# A nanobody against a CsoR family regulator, edit by edit

Our starting design was a nanobody that lay against the C-terminal helices of a CsoR family transcriptional regulator from Atopobiaceae. Every structure and outcome here was computed, and none was measured in an assay.

The target sequence: MDEKDACPHCGALKHTPRAPELKRDVTRRINRAIGQLNGIRAMVEEDRYCGEVLTQLAAVESAVKAISREVMRDHLETCVVERIQAGDTEVTDEVMDLFRKFM

The starting nanobody, numbered sequentially along the chain: QVQLQESGGGLVQAGGSLRLSCKASGIFNDLDFLTWYRQAPGKERELVALIIFQEIPFTVDSVKGRFTISRDNVQNTVYLEMNNLKPEDTAVYYCNALSVGGMQLYWGQGTQVTVSS

Backbone model:
């Protein structure tokens, strides 16, 4: 199982206190976004004005992007840094590909 | 919005030195990785050096001991000091940065480095 040696939870960059806090914070933010989406679904079912629905969709998109930033930062601070320091320079291409998904 | 512009390239004889600069227009401190890549004709672009979270420098083995990456937050500039240059260092050198806060990648246009034997 090579994932633990290259993974933030098992790697040399030991972020044990942050890993539990990351999971809790990310999970809370995801649950909040789910609630927002449920509200938006109800607005669509009620035939609410499309501009109002779009405004709420934009808010959820922003919230999901914030979650993505938190997960990305943790990935860079732990797994990516460890792999670079171990000589795995191709990880920078992987990071760029991840960023392209959000650009 | 950040724009990156490289300078300092040129023609130099083997054993010589150059200092590349990459000036950022915009918020420099929001850039989390600051990186130099190079690309020789007919080859894939390759990593040369980077500064991780604006603090930890790293250089690849092929240039270790010869190249040094550094930054100047007052001038919003990343430097690549290249010493003991070899013909195989000939390439277009690109500055790259990424920002987690912006979820953005930025590229410079590149600067040519040519090392003659």
């Amino acid at each position: 199982m090579d994932e633990k040696d290259a993974c933030p939870h098992c790697g040399a960059l030991k972020h044990t206190p942050r890993a539990p806090e990351l999971k809790r914070d990310v999970t809370r933010r995801i649950n909040r976004a789910i609630g927002q989406l449920n509200g938006i679904r109800a607005m669509v079912e009620e035939d609410r004005y499309c501009g109002e629905v779009l405004t709420q969709l934009a808010a959820v998109e922003s919230a999901v992007k914030a979650i993505s930033r938190e997960v990305m930062r943790d990935h860079l601070e732990t797994c990516v840094v460890e792999r670079i320091q171990a000589g795995d320079t191709e990880v920078t291409d992987e990071v760029m590909d991840l960023f392209r998904k959000f650009m | 919005q950040v724009q990156l512009q490289e300078s300092g390239g040129g023609l130099v004889q083997a054993g010589g030195s150059l200092r590349l600069s990459c000036k950022a227009s915009g918020i420099f401190n929001d850039l989390d990785f600051l990186t130099w890549y190079r690309q020789a004709p007919g080859k894939e672009r390759e990593l040369v050096a980077l500064i991780i979270f604006q603090e930890i420098p790293f250089t690849v083995d092929s240039v270790k001991g010869r190249f040094t990456i550094s930054r100047d937050n007052v001038q919003n500039t990343v430097y690549l000091e290249m010493n003991n240059l070899k013909p195989e260092d000939t390439a277009v050198y690109y500055c790259n940065a990424l920002s987690v806060g912006g979820m953005q990648l930025y590229w410079g246009q590149g600067t040519q480095v040519t090392v003659s034997s």

The nanobody's CDR1 and CDR2 covered a largely hydrophobic stretch from target Leu76 to Thr89, with binder Asp32 forming a salt bridge to target Arg73. CDR3 lay across target Arg69, Met72, Met96 and Phe99, and framework Tyr37 hydrogen-bonded to target Thr92. Each mutant was made from the best design so far, which I'll call the template, and compared with it.

## Leu98Trp

Binding was evaluated for Leu98Trp, which was predicted to help. In CDR3, the leucine had rested on target Phe99. The tryptophan kept that contact and also reached target Leu76, Thr92, Val95 and Met96, although binder Phe33 let go of target Val80. The broad indole ring probably filled hydrophobic space that leucine left open. This mutant became the template.

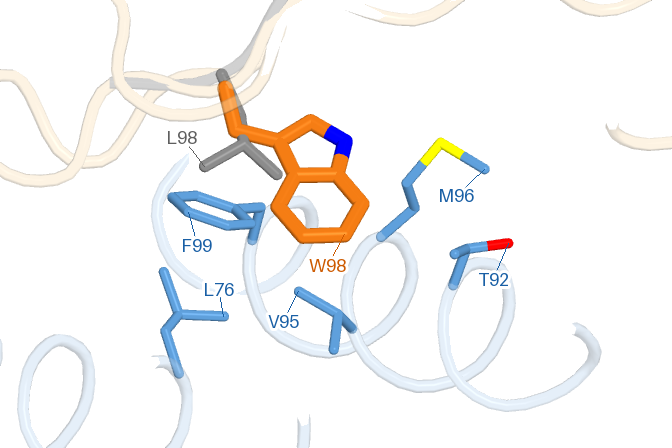
Leu98Trp beside target Leu76, Thr92, Val95, Met96 and Phe99, with the old side chain gray, the new one orange and the target blue. Here and below, any dashes link polar atoms that lie close in one sampled model; the text goes by what most predictions agree on, which may be fewer bonds.

## Leu105Phe

For the Leu105Phe mutant, predicted affinity declined sharply. This CDR3 leucine had nestled against target Met96, Phe99 and Met103, and with phenylalanine the nanobody had no reliable placement. Both residues are hydrophobic, so I would suspect the shape of the rigid ring.

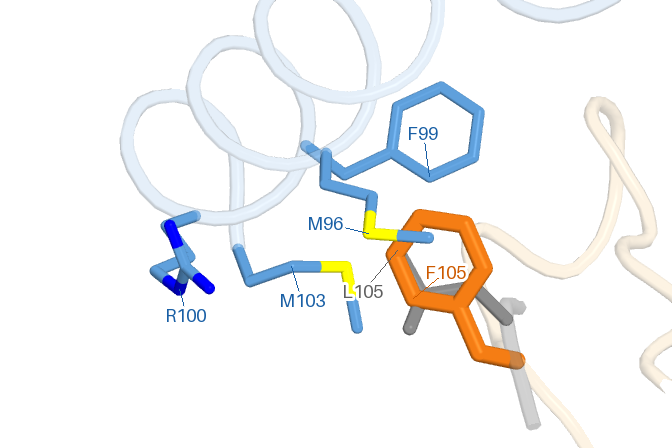
Leu105Phe with target Met96, Phe99, Arg100 and Met103.

## Phe33Tyr

After Phe33Tyr, the binder was expected to hold on about as tightly as the template. The CDR1 ring still lay on target Leu76, and the tyrosine added a hydrogen bond to that residue's backbone, along with packing against target Val80 and Ile84. Meanwhile, binder Phe53 lost touch with target Val81. Gains and losses may have cancelled, and the template kept its phenylalanine.

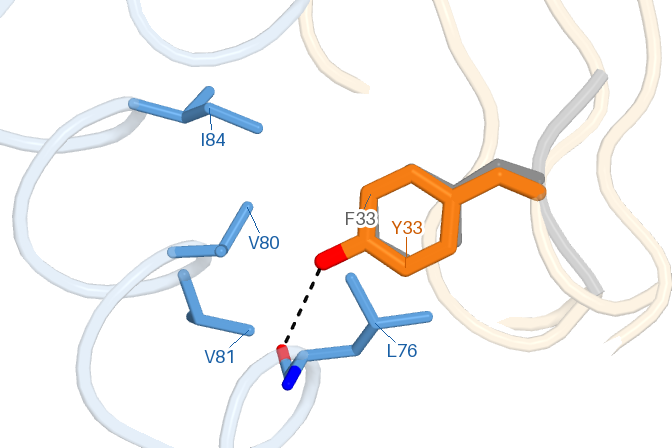
Phe33Tyr with target Leu76, Val80, Val81 and Ile84.

## Phe58Arg

The short version for Phe58Arg: likely much worse binding, by prediction. The CDR2 phenylalanine had covered target Ile84 and Thr89, whereas the arginine mutant could not be positioned with confidence. A flexible, charged side chain was presumably a poor cover for that uncharged patch.

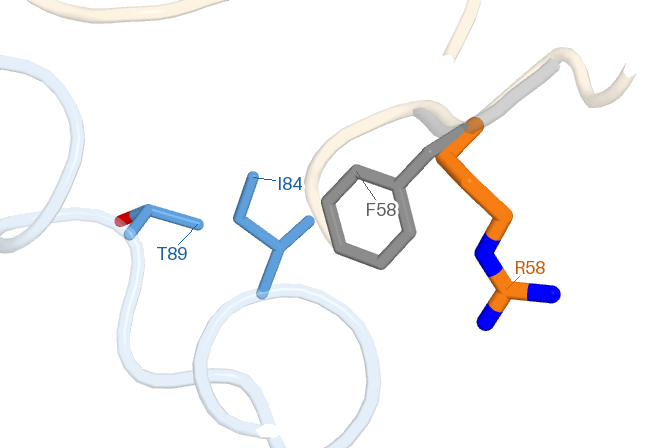
Phe58Arg, laid onto the earlier design's pose, with target Ile84 and Thr89.

## Met103Phe

When binding was computed for Met103Phe, the edit hurt badly. In the template, this CDR3 methionine touched target Lys65, Ser68, Arg69, Met72 and Phe102. Phenylalanine kept all of them and added target Phe99, so the contacts don't explain the drop. Notice that touching more of the target did not guarantee a better prediction.

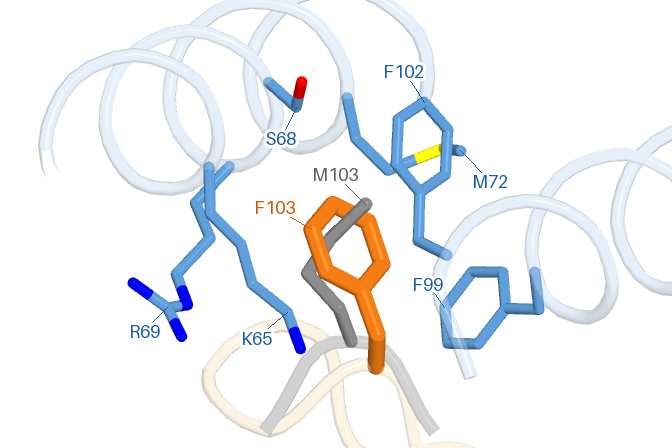
Binder Met103Phe with target Lys65, Ser68, Arg69, Met72, Phe99 and Phe102.

## Trp98Thr

With Trp98Thr, modelled affinity fell steeply. The tryptophan had spanned the target surface from Leu76 to Phe99, and without it no dependable pose emerged. Threonine, short and partly polar, probably left most of that surface uncovered.

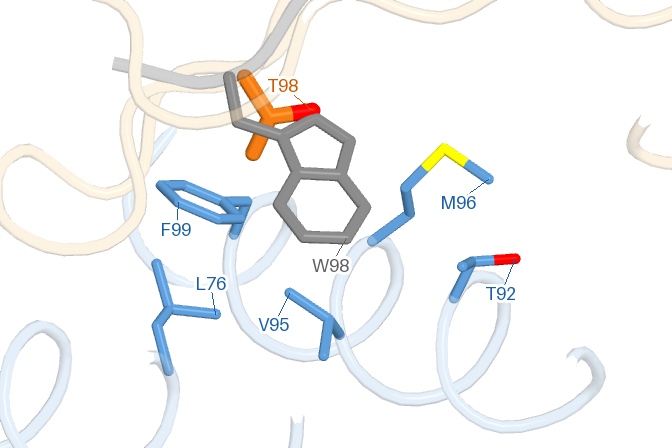
Trp98Thr, laid onto the earlier design's pose, with target Leu76, Thr92, Val95, Met96 and Phe99.

## Leu50Phe

After Leu50Phe, the binder was predicted to hold on far more loosely than the template. The CDR2 leucine had sat against target Ile84, and the mutant's placement was uncertain. Binder Ile52 and Phe58 lay near the same isoleucine, so there may have been no room for another ring.

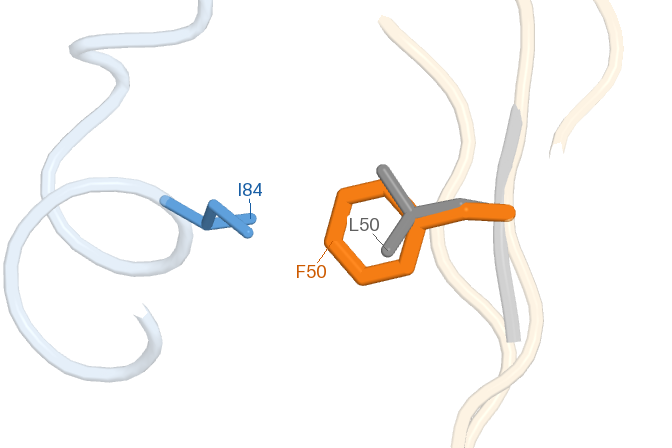
Leu50Phe, laid onto the earlier design's pose, with target Ile84.

## Leu105Val

For Leu105Val, the forecast was much weaker binding. Leucine's packing on target Met96, Phe99 and Met103 gave way to a complex too uncertain to interpret. Valine is shorter and branches closer to the backbone. Since the larger phenylalanine had also fared poorly, this site seemed to want leucine's particular length and shape.

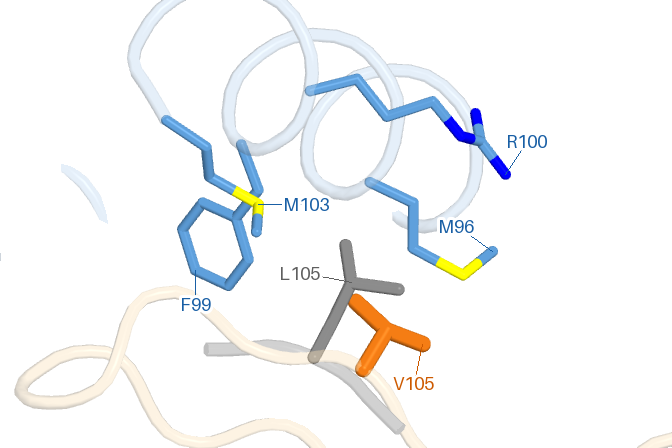
Leu105Val with target Met96, Phe99, Arg100 and Met103.

## Ile56Gly

Ile56Gly was evaluated next, and it did serious harm to predicted binding. The isoleucine had only grazed target Gln85, yet the glycine mutant found no convincing pose. So faint a contact hardly accounts for that. Perhaps glycine loosened CDR2, which carried several of the binder's hydrophobic contacts.

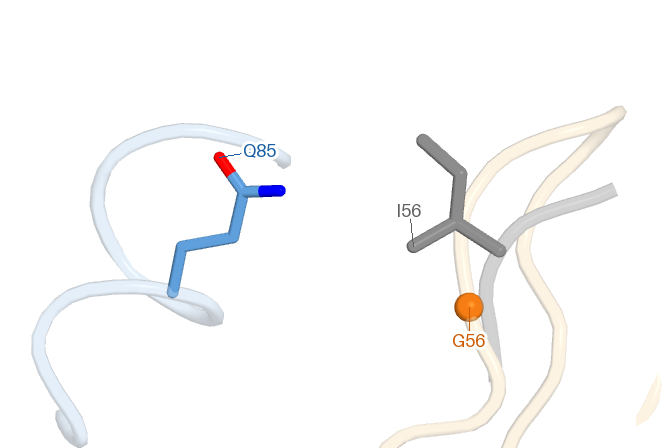
Ile56Gly, laid onto the earlier design's pose, with target Gln85.

## Gly102Lys

For the Gly102Lys mutant, computed affinity dropped a long way. The CDR3 glycine had just brushed target Lys65, and the new lysine made no lasting contact with the target. It may have brought positive charge too near target Lys65 and Arg69, or the loop may have needed glycine's backbone freedom.

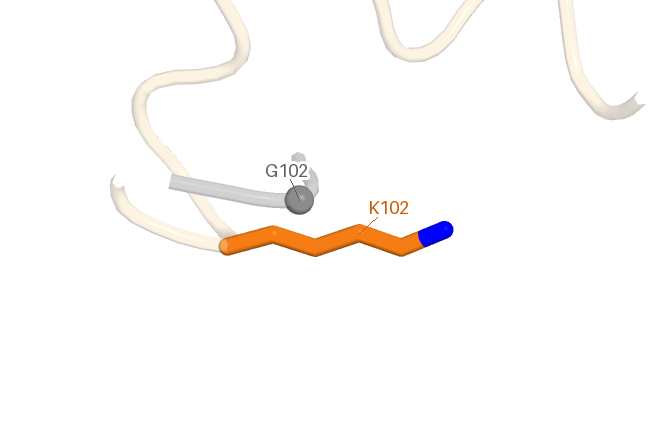
Gly102Lys, with no target residue close enough to be drawn.

## Asn96Arg

After Asn96Arg, the expected grip was far looser than the template's. This asparagine, at the base of CDR3, had made only glancing contact with target Met96. With arginine, the binding arrangement was left in doubt. A long, charged side chain may have been hard to accommodate beside the hydrophobic center of the interface.

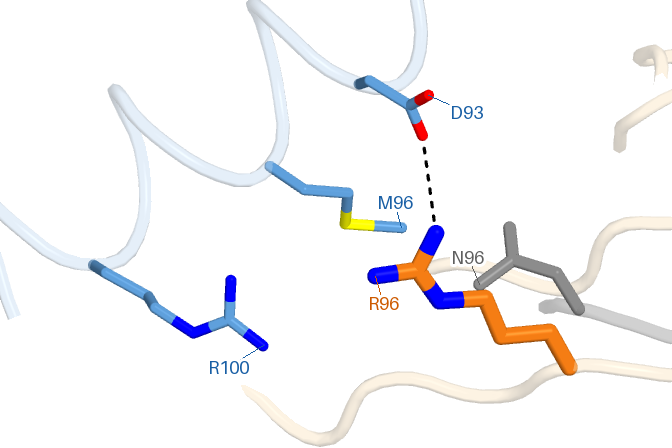
Binder Asn96Arg with target Asp93, Met96 and Arg100.

## Ile52Tyr

The short version for Ile52Tyr: a large predicted loss of binding. In the template, the isoleucine lightly touched target Val81 and Ile84, and the tyrosine mutant had no trustworthy pose. As at binder position 50, an aromatic ring may have crowded this part of CDR2.

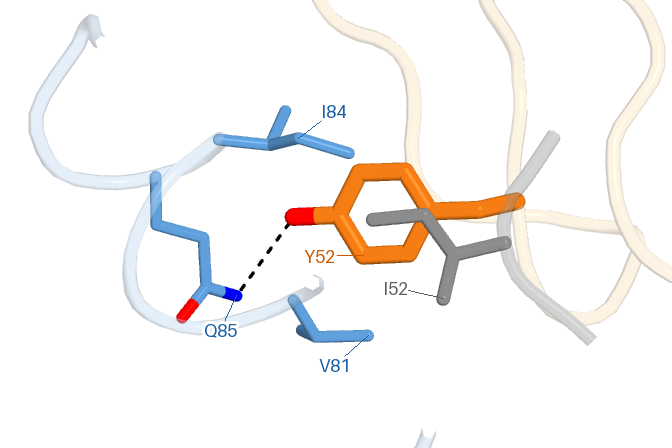
Ile52Tyr, laid onto the earlier design's pose, with target Val81, Ile84 and Gln85.

## Gly101Asn

Binding was modelled for Gly101Asn, and the edit helped. In the template, this CDR3 glycine only skimmed target Arg69 and Arg73, whereas asparagine formed a hydrogen bond to Arg73. A small, neutral amide can accept such a bond from arginine, which plausibly explains the gain. This mutant, carrying both Trp98 and Asn101, became the template.

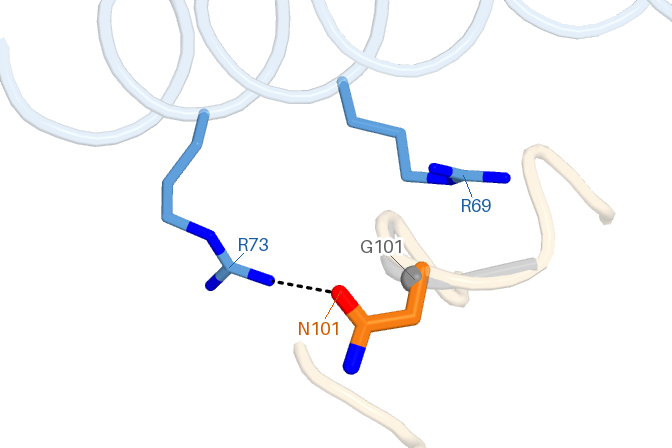
Gly101Asn with target Arg69 and Arg73.

## Trp98Gly

For Trp98Gly, predicted affinity fell far below the new template's. Glycine removed the side chain that had joined target Leu76, Thr92, Val95, Met96 and Phe99, and no credible pose remained. As with threonine, the likely cause was a gap in the middle of the interface.

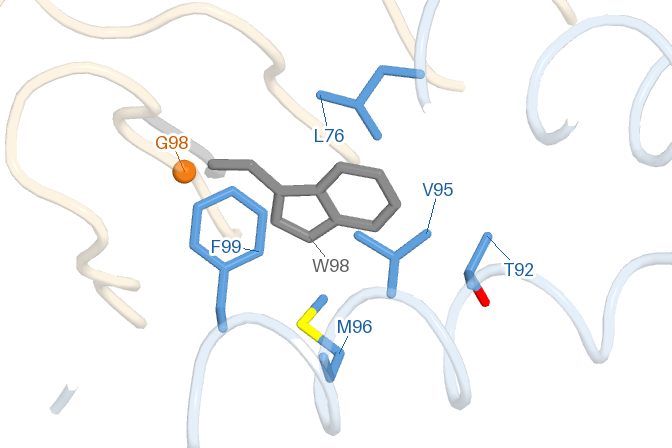
Trp98Gly with target Leu76, Thr92, Val95, Met96 and Phe99.

## Ser99Met

After Ser99Met, the binder was computed to hold on much more loosely than the template. The CDR3 serine had scarcely met target Phe99, and the methionine mutant could not be placed reliably. The contacts offer little explanation, though a longer side chain might have disturbed the loop next to binder Trp98.

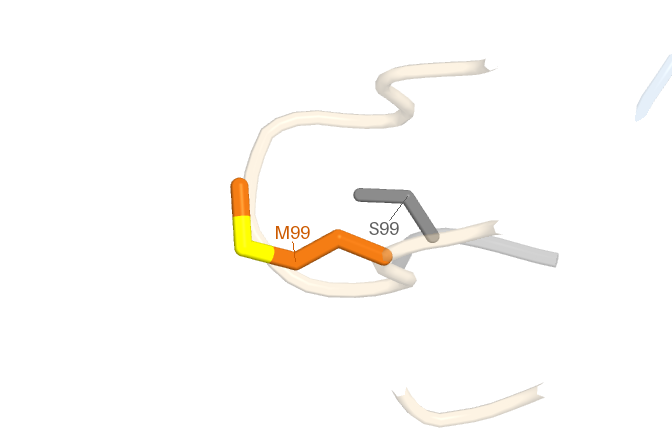
Binder Ser99Met, with no target residue close enough to be drawn.

## Trp98Phe

For Trp98Phe, the prediction was much weaker binding. Phenylalanine kept target Val95, Met96 and Phe99 but no longer reached Leu76 or Thr92, and binder Leu105 lost target Phe99. New contacts, from binder Phe33 to target Val80 and Ile84 and from binder Ile52 to target Ile84, did not make up the difference. Taken with leucine, threonine and glycine, this suggested that tryptophan's full reach mattered more than simply having an aromatic ring.

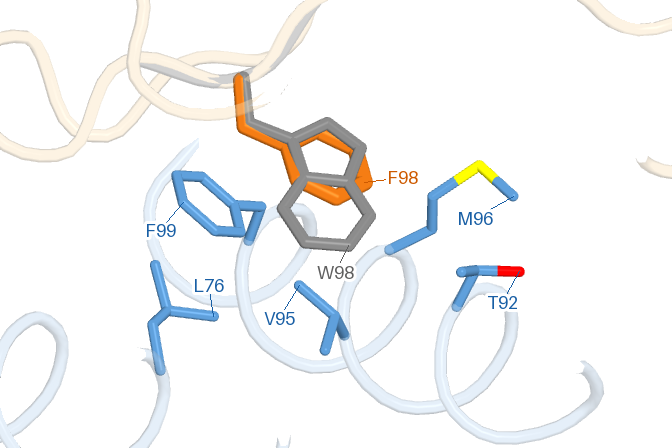
Trp98Phe with target Leu76, Thr92, Val95, Met96 and Phe99.

## What this target wants from a binder

The best design carried Leu98Trp and Gly101Asn. It was predicted to bind far better than the starting nanobody, with moderate confidence in the modelled interface.

Its sequence: QVQLQESGGGLVQAGGSLRLSCKASGIFNDLDFLTWYRQAPGKERELVALIIFQEIPFTVDSVKGRFTISRDNVQNTVYLEMNNLKPEDTAVYYCNAWSVNGMQLYWGQGTQVTVSS

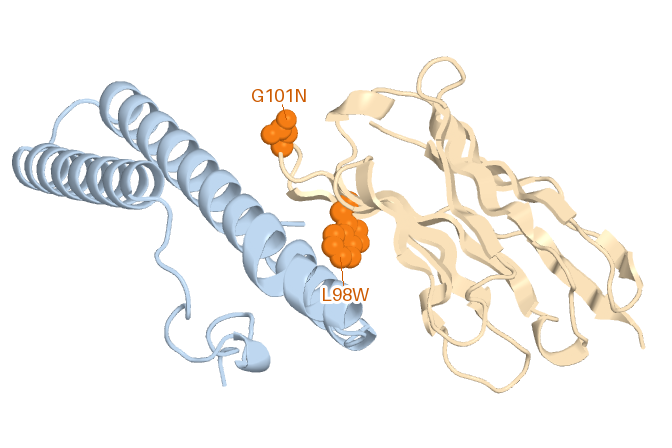
The whole final complex, with the target pale blue, the binder pale orange and the side chains that differ from the start as orange spheres.

Above all, the predictions favored tryptophan at binder position 98, bridging from target Leu76 to the Thr92–Phe99 stretch. Nearby, they preferred leucine at binder position 105, against target Met96 and Phe99, and methionine at binder position 103, against target Met72 and Phe102. Around target Val81 and Ile84, they favored aliphatic side chains at binder positions 50 and 52 and phenylalanine at 58, while position 33 accepted either phenylalanine or tyrosine.

For target Arg73, the predictions favored polar partners, with binder Asn101 joining Asp32. Binder Tyr37 kept its hydrogen bond to target Thr92, and in the final model framework Arg45 paired with target Asp93, though close to the like charge of target Arg100. Binder positions 32, 37 and 45 were never varied, so their value was untested.

The predictions argued against smaller residues at binder position 98, new rings at 50, 52, 103 and 105, a shorter side chain at 105, and positive charge at 58, 96 and 102. They also favored leaving binder Ile56 and Ser99 alone, because even residues that hardly touched the target proved costly to change.